An arginine, flanked by a glutamate and an aspartate, sits in a loop just past a helix of the target, a bacterial winged helix-turn-helix transcriptional regulator. The binder is a nanobody.

Target sequence: MNTRSDNRQVVECADGCDVTLVDADAVRDAKAALPATACLKVMADIFSALADPTRLKILSALAERDLCVCDLAEVSGVSQSAVSHQLRLLRDRDLVVFSRDGRRAVYTLSDAHVATLLEQGREHAGERA

Starting nanobody: QVQLQESGGGLVQAGGSLRLSCAASGYTPSISTTGWYRQAPGKEREFVAAIYLGGSTEYADSVKGRFTISRDNAKNTVYLQMNSLKPEDTAVYYCAAREFGSIEFGYWGQGTQVTVSS

Co-folded model of the target and the binder:
Amino acid sequence: MNTRSDNRQVVECADGCDVTLVDADAVRDAKAALPATACLKVMADIFSALADPTRLKILSALAERDLCVCDLAEVSGVSQSAVSHQLRLLRDRDLVVFSRDGRRAVYTLSDAHVATLLEQGREHAGERA
Amino acid sequence: QVQLQESGGGLVQAGGSLRLSCAASGYTPSISTTGWYRQAPGKEREFVAAIYLGGSTEYADSVKGRFTISRDNAKNTVYLQMNSLKPEDTAVYYCAAREFGSIEFGYWGQGTQVTVSS
């Protein structure tokens, strides 16, 4: 091992793998650009909540307009209790909010960032489908 | 902060048409829904039309089939095309907008007068 801060690491391979050099400057710059660990955990939790077709249906419907639980059940094709469960998960992660409009609890996306994430996901998926 | 400015009001004969414009300025990415309300003298302000985030529209029964709401995102402008106008459509027309996370319209224009003579 070259301990003098030679920023290259030579990889030796018996299987004919060529030399792979670690670019220490590139690695340092990349490490410095990483989000904090706490931020990465919150990001992972948000993306985990998005990784479900039923929740994406609910979010996509809310990206069109505000809707109540009954409306979302009709749109998503699942029971009101299942929709309520999914909305709780989304609410806990600040992806949706609700307000009372008379006797109804009306849901909407929590902010413009959520709408942007859905749009980008839809566009990317559409390029592959 | 979002500011809304209406234009296009005026005097028109019954059966005529007008197009109202609502130009939004300020931090417009926060807007999820834009709509139109109207208030005739001595009456309460009433809903006319709305265009939602995804582009779907809603109309009051009294204007359905005669009025069309539309949006030009490049200009941050929402329009209300009013056809087959009746004296009953005479009112001050207000543009209103609401933000993500709210069901209440928190931003309002100053209003534009529409007068339909018989």

All structures and binding effects here are computed, and none is measured. Numbering runs sequentially along each chain and follows no antibody scheme. Each step makes substitutions in the running best, initially the starting nanobody.

Problem. Would G54V, in CDR2, make the binder better?

Solution. Probably not; it looks worse. Valine restricts a backbone that glycine leaves flexible, but neither the start nor this variant can be placed reliably on the target, so contacts cannot explain the loss.

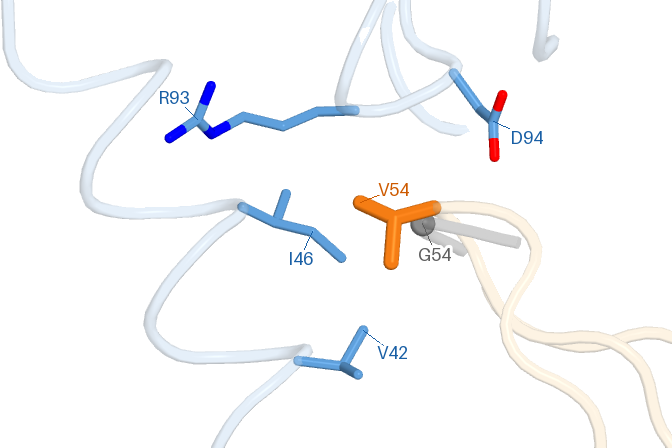
G54V with the old binder overlaid on the new pose: old side chain gray, new one orange, and target V42, I46, R93 and D94 blue. Throughout, dashed lines are the polar contacts of just the one model drawn; the text follows the consensus of the predictions, so the two can differ.

Problem. Does F100M+I103T, in CDR3, give better affinity than the running best has?

Solution. No, predicted affinity is poorer. An aromatic ring goes and a hydrophobic side chain turns polar, but the placement stays uncertain and neither change can be singled out.

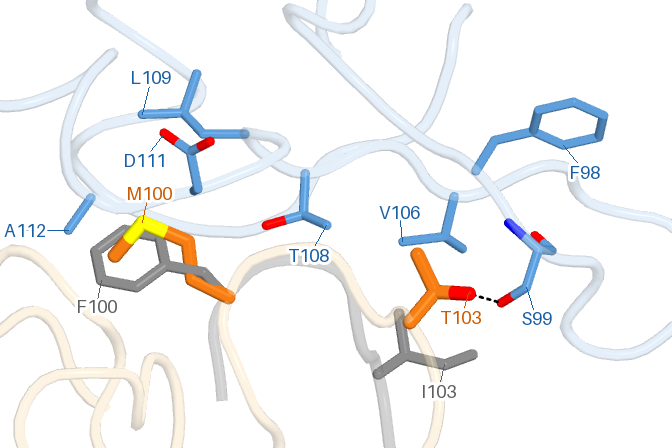
F100M+I103T with target F98, S99, V106, T108, L109, D111 and A112.

Problem. I'm worried Y52N might wreck binding. Should I be?

Solution. Yes, binding is predicted to worsen. Trading this CDR2 ring for a small amide may remove packing surface, though no dependable contacts show it.

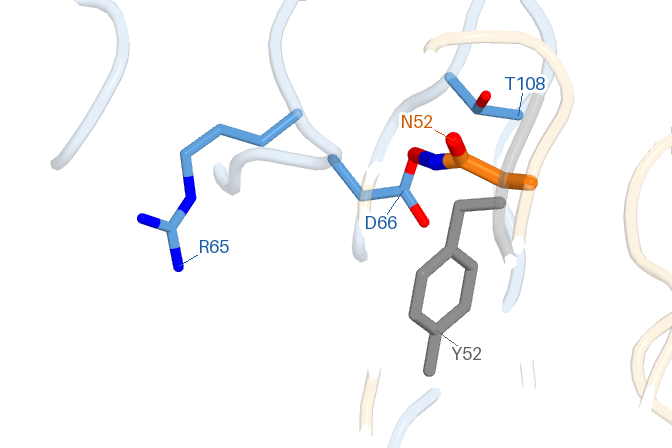
Y52N, old binder overlaid on the new pose, with target R65, D66 and T108.

Problem. Would G54E+I103L improve the binder?

Solution. Probably not; it looks worse. CDR2 gains a negative charge and a CDR3 side chain branches differently, with no settled binding mode to tell which matters.

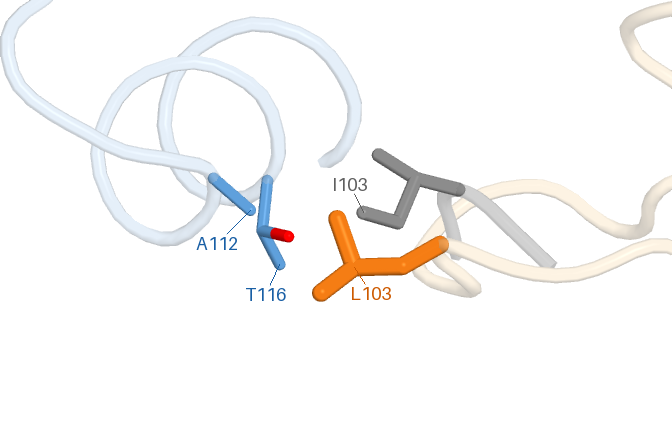
I103L in overlay, with target A112 and T116.

Problem. Does S56I+R98S raise affinity above the running best?

Solution. No, computed affinity falls. CDR2 gains hydrophobic bulk and CDR3 loses a positive charge, but their partners on the target are unresolved.

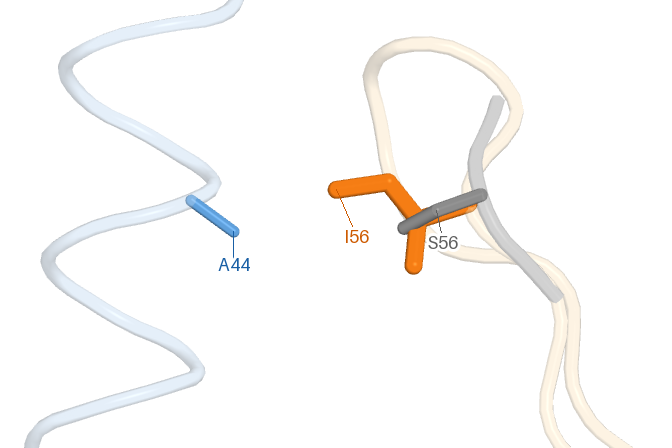
S56I in overlay, with target A44.

Problem. Should I worry that G54N+S56N might harm binding?

Solution. Yes, weaker binding is expected. The new CDR2 amides could form hydrogen bonds, yet no convincing interface emerges.

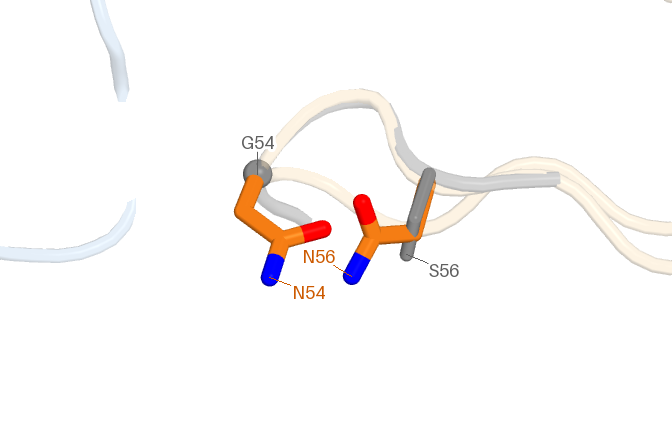
G54N+S56N in overlay, with no target residue close enough to draw.

Problem. Would S56Q make the binder better?

Solution. Probably not; it looks worse. Here the CDR2 serine is replaced alone, suggesting that a longer polar side chain suits it less well, though the geometry is unknown.

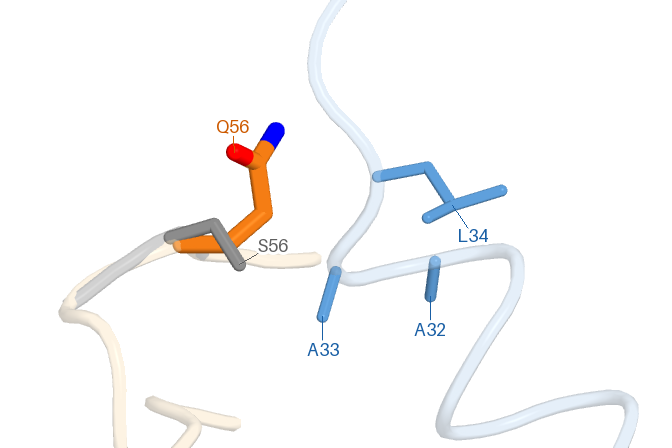
S56Q in overlay, with target A32, A33 and L34.

Problem. Does Y52R+F100M give better affinity than the running best has?

Solution. No, modelled affinity is poorer. CDR2 and CDR3 each exchange a ring for a flexible chain, and there are no trustworthy contacts to divide the blame.

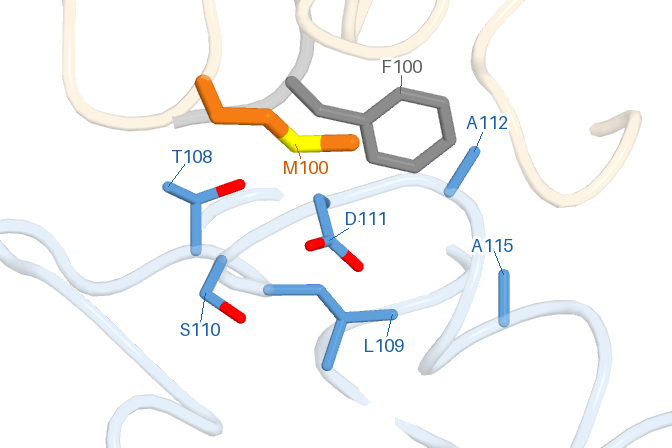
F100M with target T108, L109, S110, D111, A112 and A115.

Problem. I'm worried S56T+G101T might spoil binding. Should I be?

Solution. Yes, binding is predicted to weaken. Branched threonines could constrain CDR2 and CDR3, but without a clear placement that is conjecture.

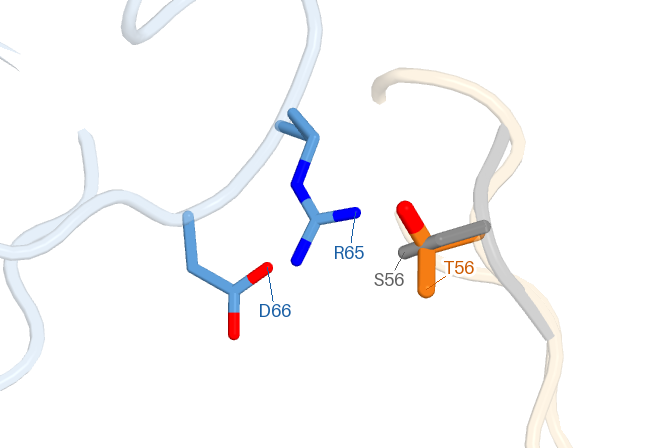
S56T in overlay, with target R65 and D66.

Problem. Would Y52R alone improve the binder?

Solution. Probably not; it looks worse. Contacts remain unresolved, but both asparagine and arginine fall short of tyrosine, hinting that this CDR2 position prefers a ring.

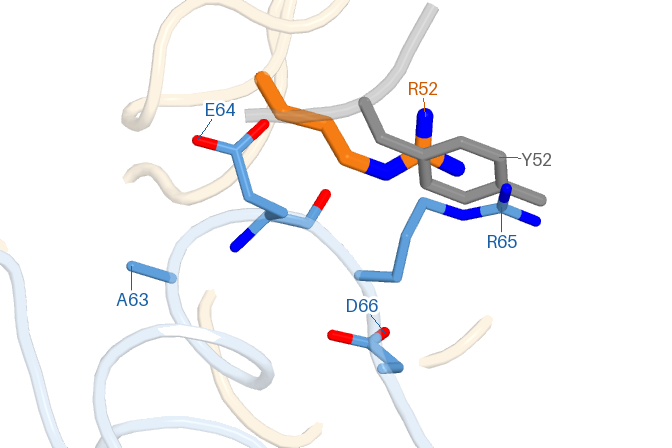
Y52R with target A63, E64, R65 and D66.

Problem. Does L53K, in CDR2, raise affinity above the running best?

Solution. No, predicted affinity drops. A long, charged side chain replaces a hydrophobic one, in a complex too uncertain to supply a reason.

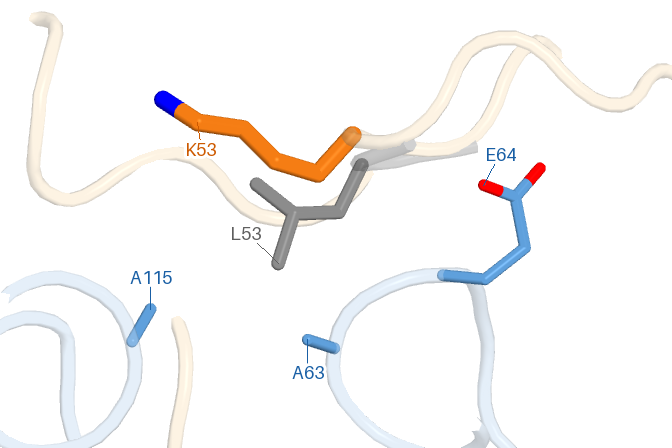
L53K with target A63, E64 and A115.

Problem. Should I worry about what G55N+S56Q does to binding?

Solution. Yes, binding is expected to worsen. No reliable interface appears. S56Q already lost on its own, so its CDR2 neighbour G55N need not be responsible.

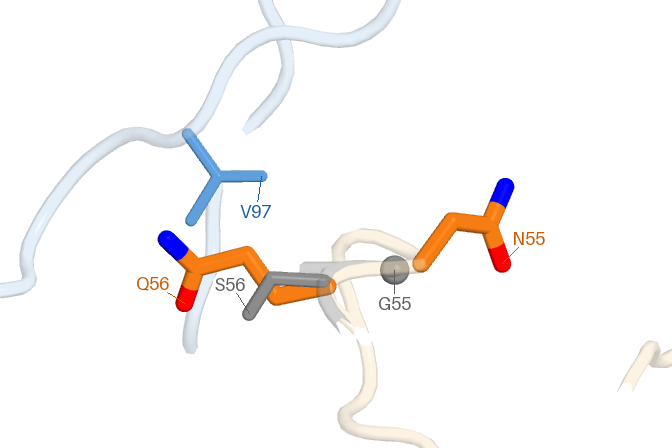
G55N+S56Q in overlay, with target V97.

Problem. Would L53V+G101W make the binder better?

Solution. Probably not; it looks worse. A CDR2 side chain shrinks while a CDR3 glycine becomes very bulky, again without interpretable contacts. The starting nanobody remains the running best.

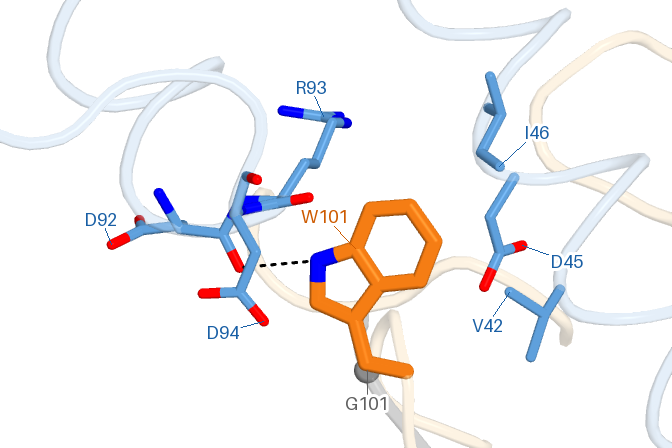
G101W in overlay, with target V42, D45, I46, D92, R93 and D94.

Problem. Does S32F+I103F give better affinity than the running best has?

Solution. Yes, predicted affinity is better, and both substitutions are carried forward. The binder, previously unplaced, now adopts a defined position. Its F32, in CDR1, rests against target R65. Its F103, in CDR3, lies across the target's strand residues V97, F98, S99, V106, Y107 and T108.

A phenyl ring can cover an arginine's flat end or aliphatic stem as serine cannot, and it offers the strands a broader face than isoleucine does. Both effects plausibly help, but they arrive together, so neither earns sole credit.

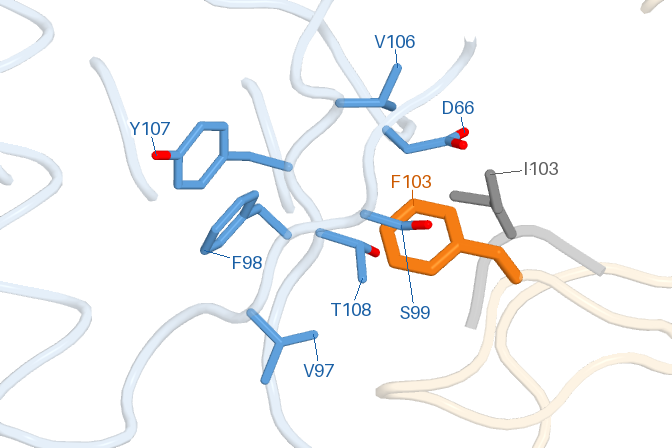
I103F with target D66, V97, F98, S99, V106, Y107 and T108.

Problem. I'm worried G55K might wreck binding. Should I be?

Solution. No, predicted binding is about the same. In CDR2, G55 only grazes target E64, whereas K55 hydrogen-bonds to it through the binder's backbone, and binder S56 comes to rest against target R65. The lysine forms no salt bridge with the glutamate, which may be why its charge brings no clear benefit. The running best keeps G55.

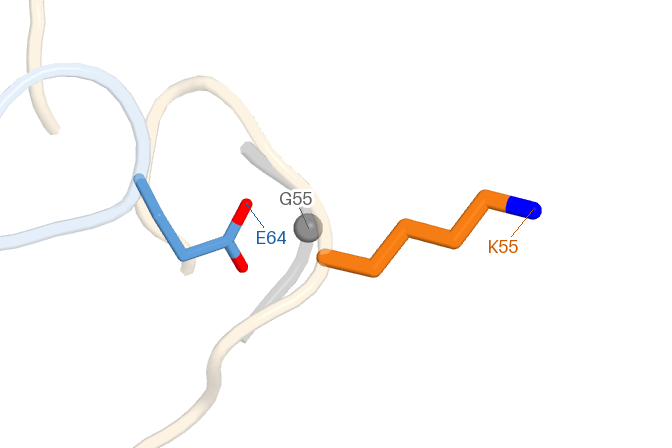
G55K with target E64.

Problem. Would L53I+F100V improve the binder?

Solution. Probably not; it looks worse. Beforehand, L53 in CDR2 brushes target A63, E64 and A115, while F100 in CDR3 nestles against target L109, D111, A112 and A115. Afterwards the binder can no longer be placed with confidence. Valine may be too short to fill the patch that the ring covered, although the altered branching at 53 could also contribute. Neither substitution is kept.

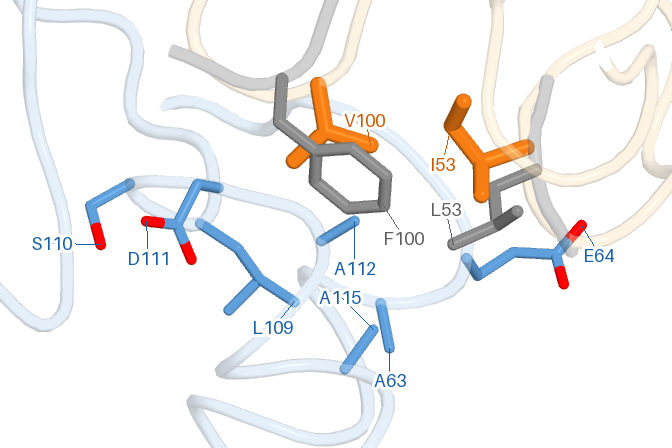
L53I+F100V with target A63, E64, L109, S110, D111, A112 and A115.

Problem. Does Y52H+E58D, in CDR2, raise affinity above the running best?

Solution. Yes, computed affinity improves, and this becomes the running best. Binder Y52 both lay against target R65 and hydrogen-bonded to it; H52 keeps only the packing. Binder D58 preserves the salt bridge that E58 made to R65, and binder L53 now sits against target A63.

Shorter side chains may let CDR2 settle closer while still presenting a ring and a carboxylate to the arginine. That would fit the earlier losses with ringless residues at 52, but the separate effects of these two substitutions are unknown.

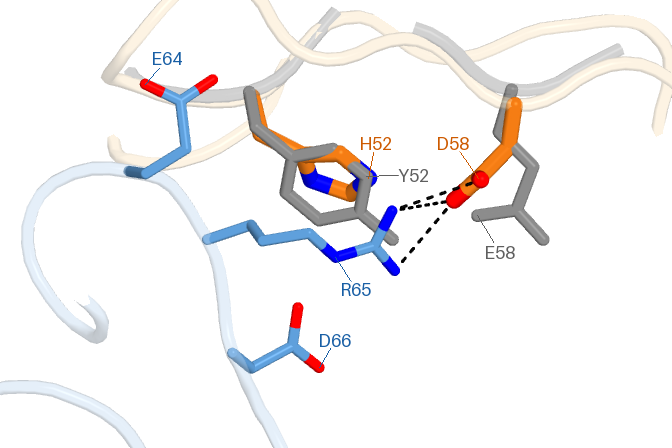
Y52H+E58D with target E64, R65 and D66.

Problem. Should I worry that L53N might harm binding?

Solution. No, it is predicted to enhance binding, and it is kept. Where this CDR2 leucine pressed against target A63, asparagine hydrogen-bonds to that residue's backbone. A short amide seems well suited to an available backbone group near the end of a helix. Lysine is much longer and charged, while valine and isoleucine have no polar side-chain group. Those were tried in earlier binders, however, the latter two alongside other substitutions.

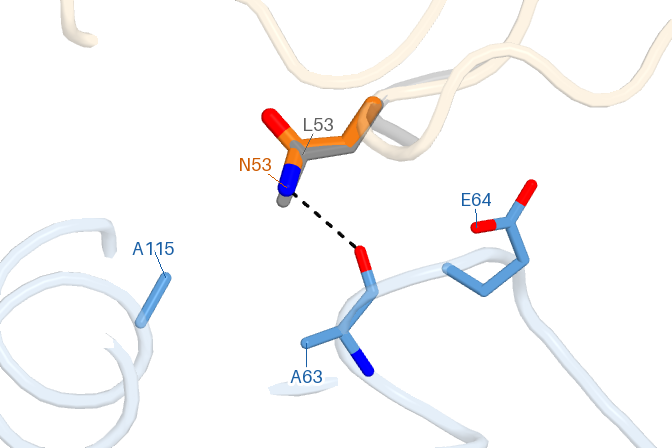
L53N with target A63, E64 and A115.

The overall best carries S32F+Y52H+L53N+E58D+I103F. It is predicted to bind far better than the start, with moderate confidence in its modelled interface.

Final nanobody: QVQLQESGGGLVQAGGSLRLSCAASGYTPSIFTTGWYRQAPGKEREFVAAIHNGGSTDYADSVKGRFTISRDNAKNTVYLQMNSLKPEDTAVYYCAAREFGSFEFGYWGQGTQVTVSS

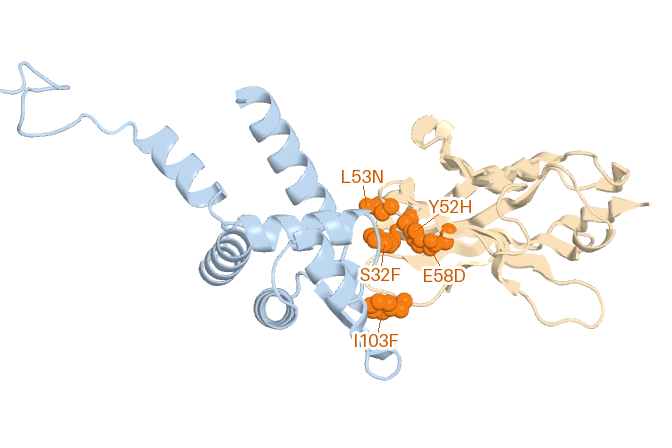
The whole final complex, target pale blue and binder pale orange, with side chains that differ from the start as orange spheres.

The predictions favor a binder that engages two neighbouring surfaces of this target. Around target R65, they favor rings at binder positions 32 and 52 for packing, and a carboxylate at 58 for a salt bridge. Small residues supply the nearby hydrogen bonds: binder N53 to the backbone of target A63, binder G54 backbone to backbone with target E64, and binder S56 to E64 as well. Binder R98 adds a salt bridge to target D66.

Along the target's strands and the loop and helix that follow, they favor broad hydrophobic rings in CDR3. Binder F103 covers the strands, and binder F100 covers the patch from target L109 to A115. Between them, binder G101 hydrogen-bonds backbone to backbone with target L109.

The predictions argue against asparagine or arginine at binder position 52, lysine at 53, valine at 54 and glutamine at 56, all tried in the starting nanobody, and they show no gain from lysine at 55. On the weaker evidence of paired substitutions, they also disfavor removing binder R98, giving up the ring at 100, or adding bulk at 101.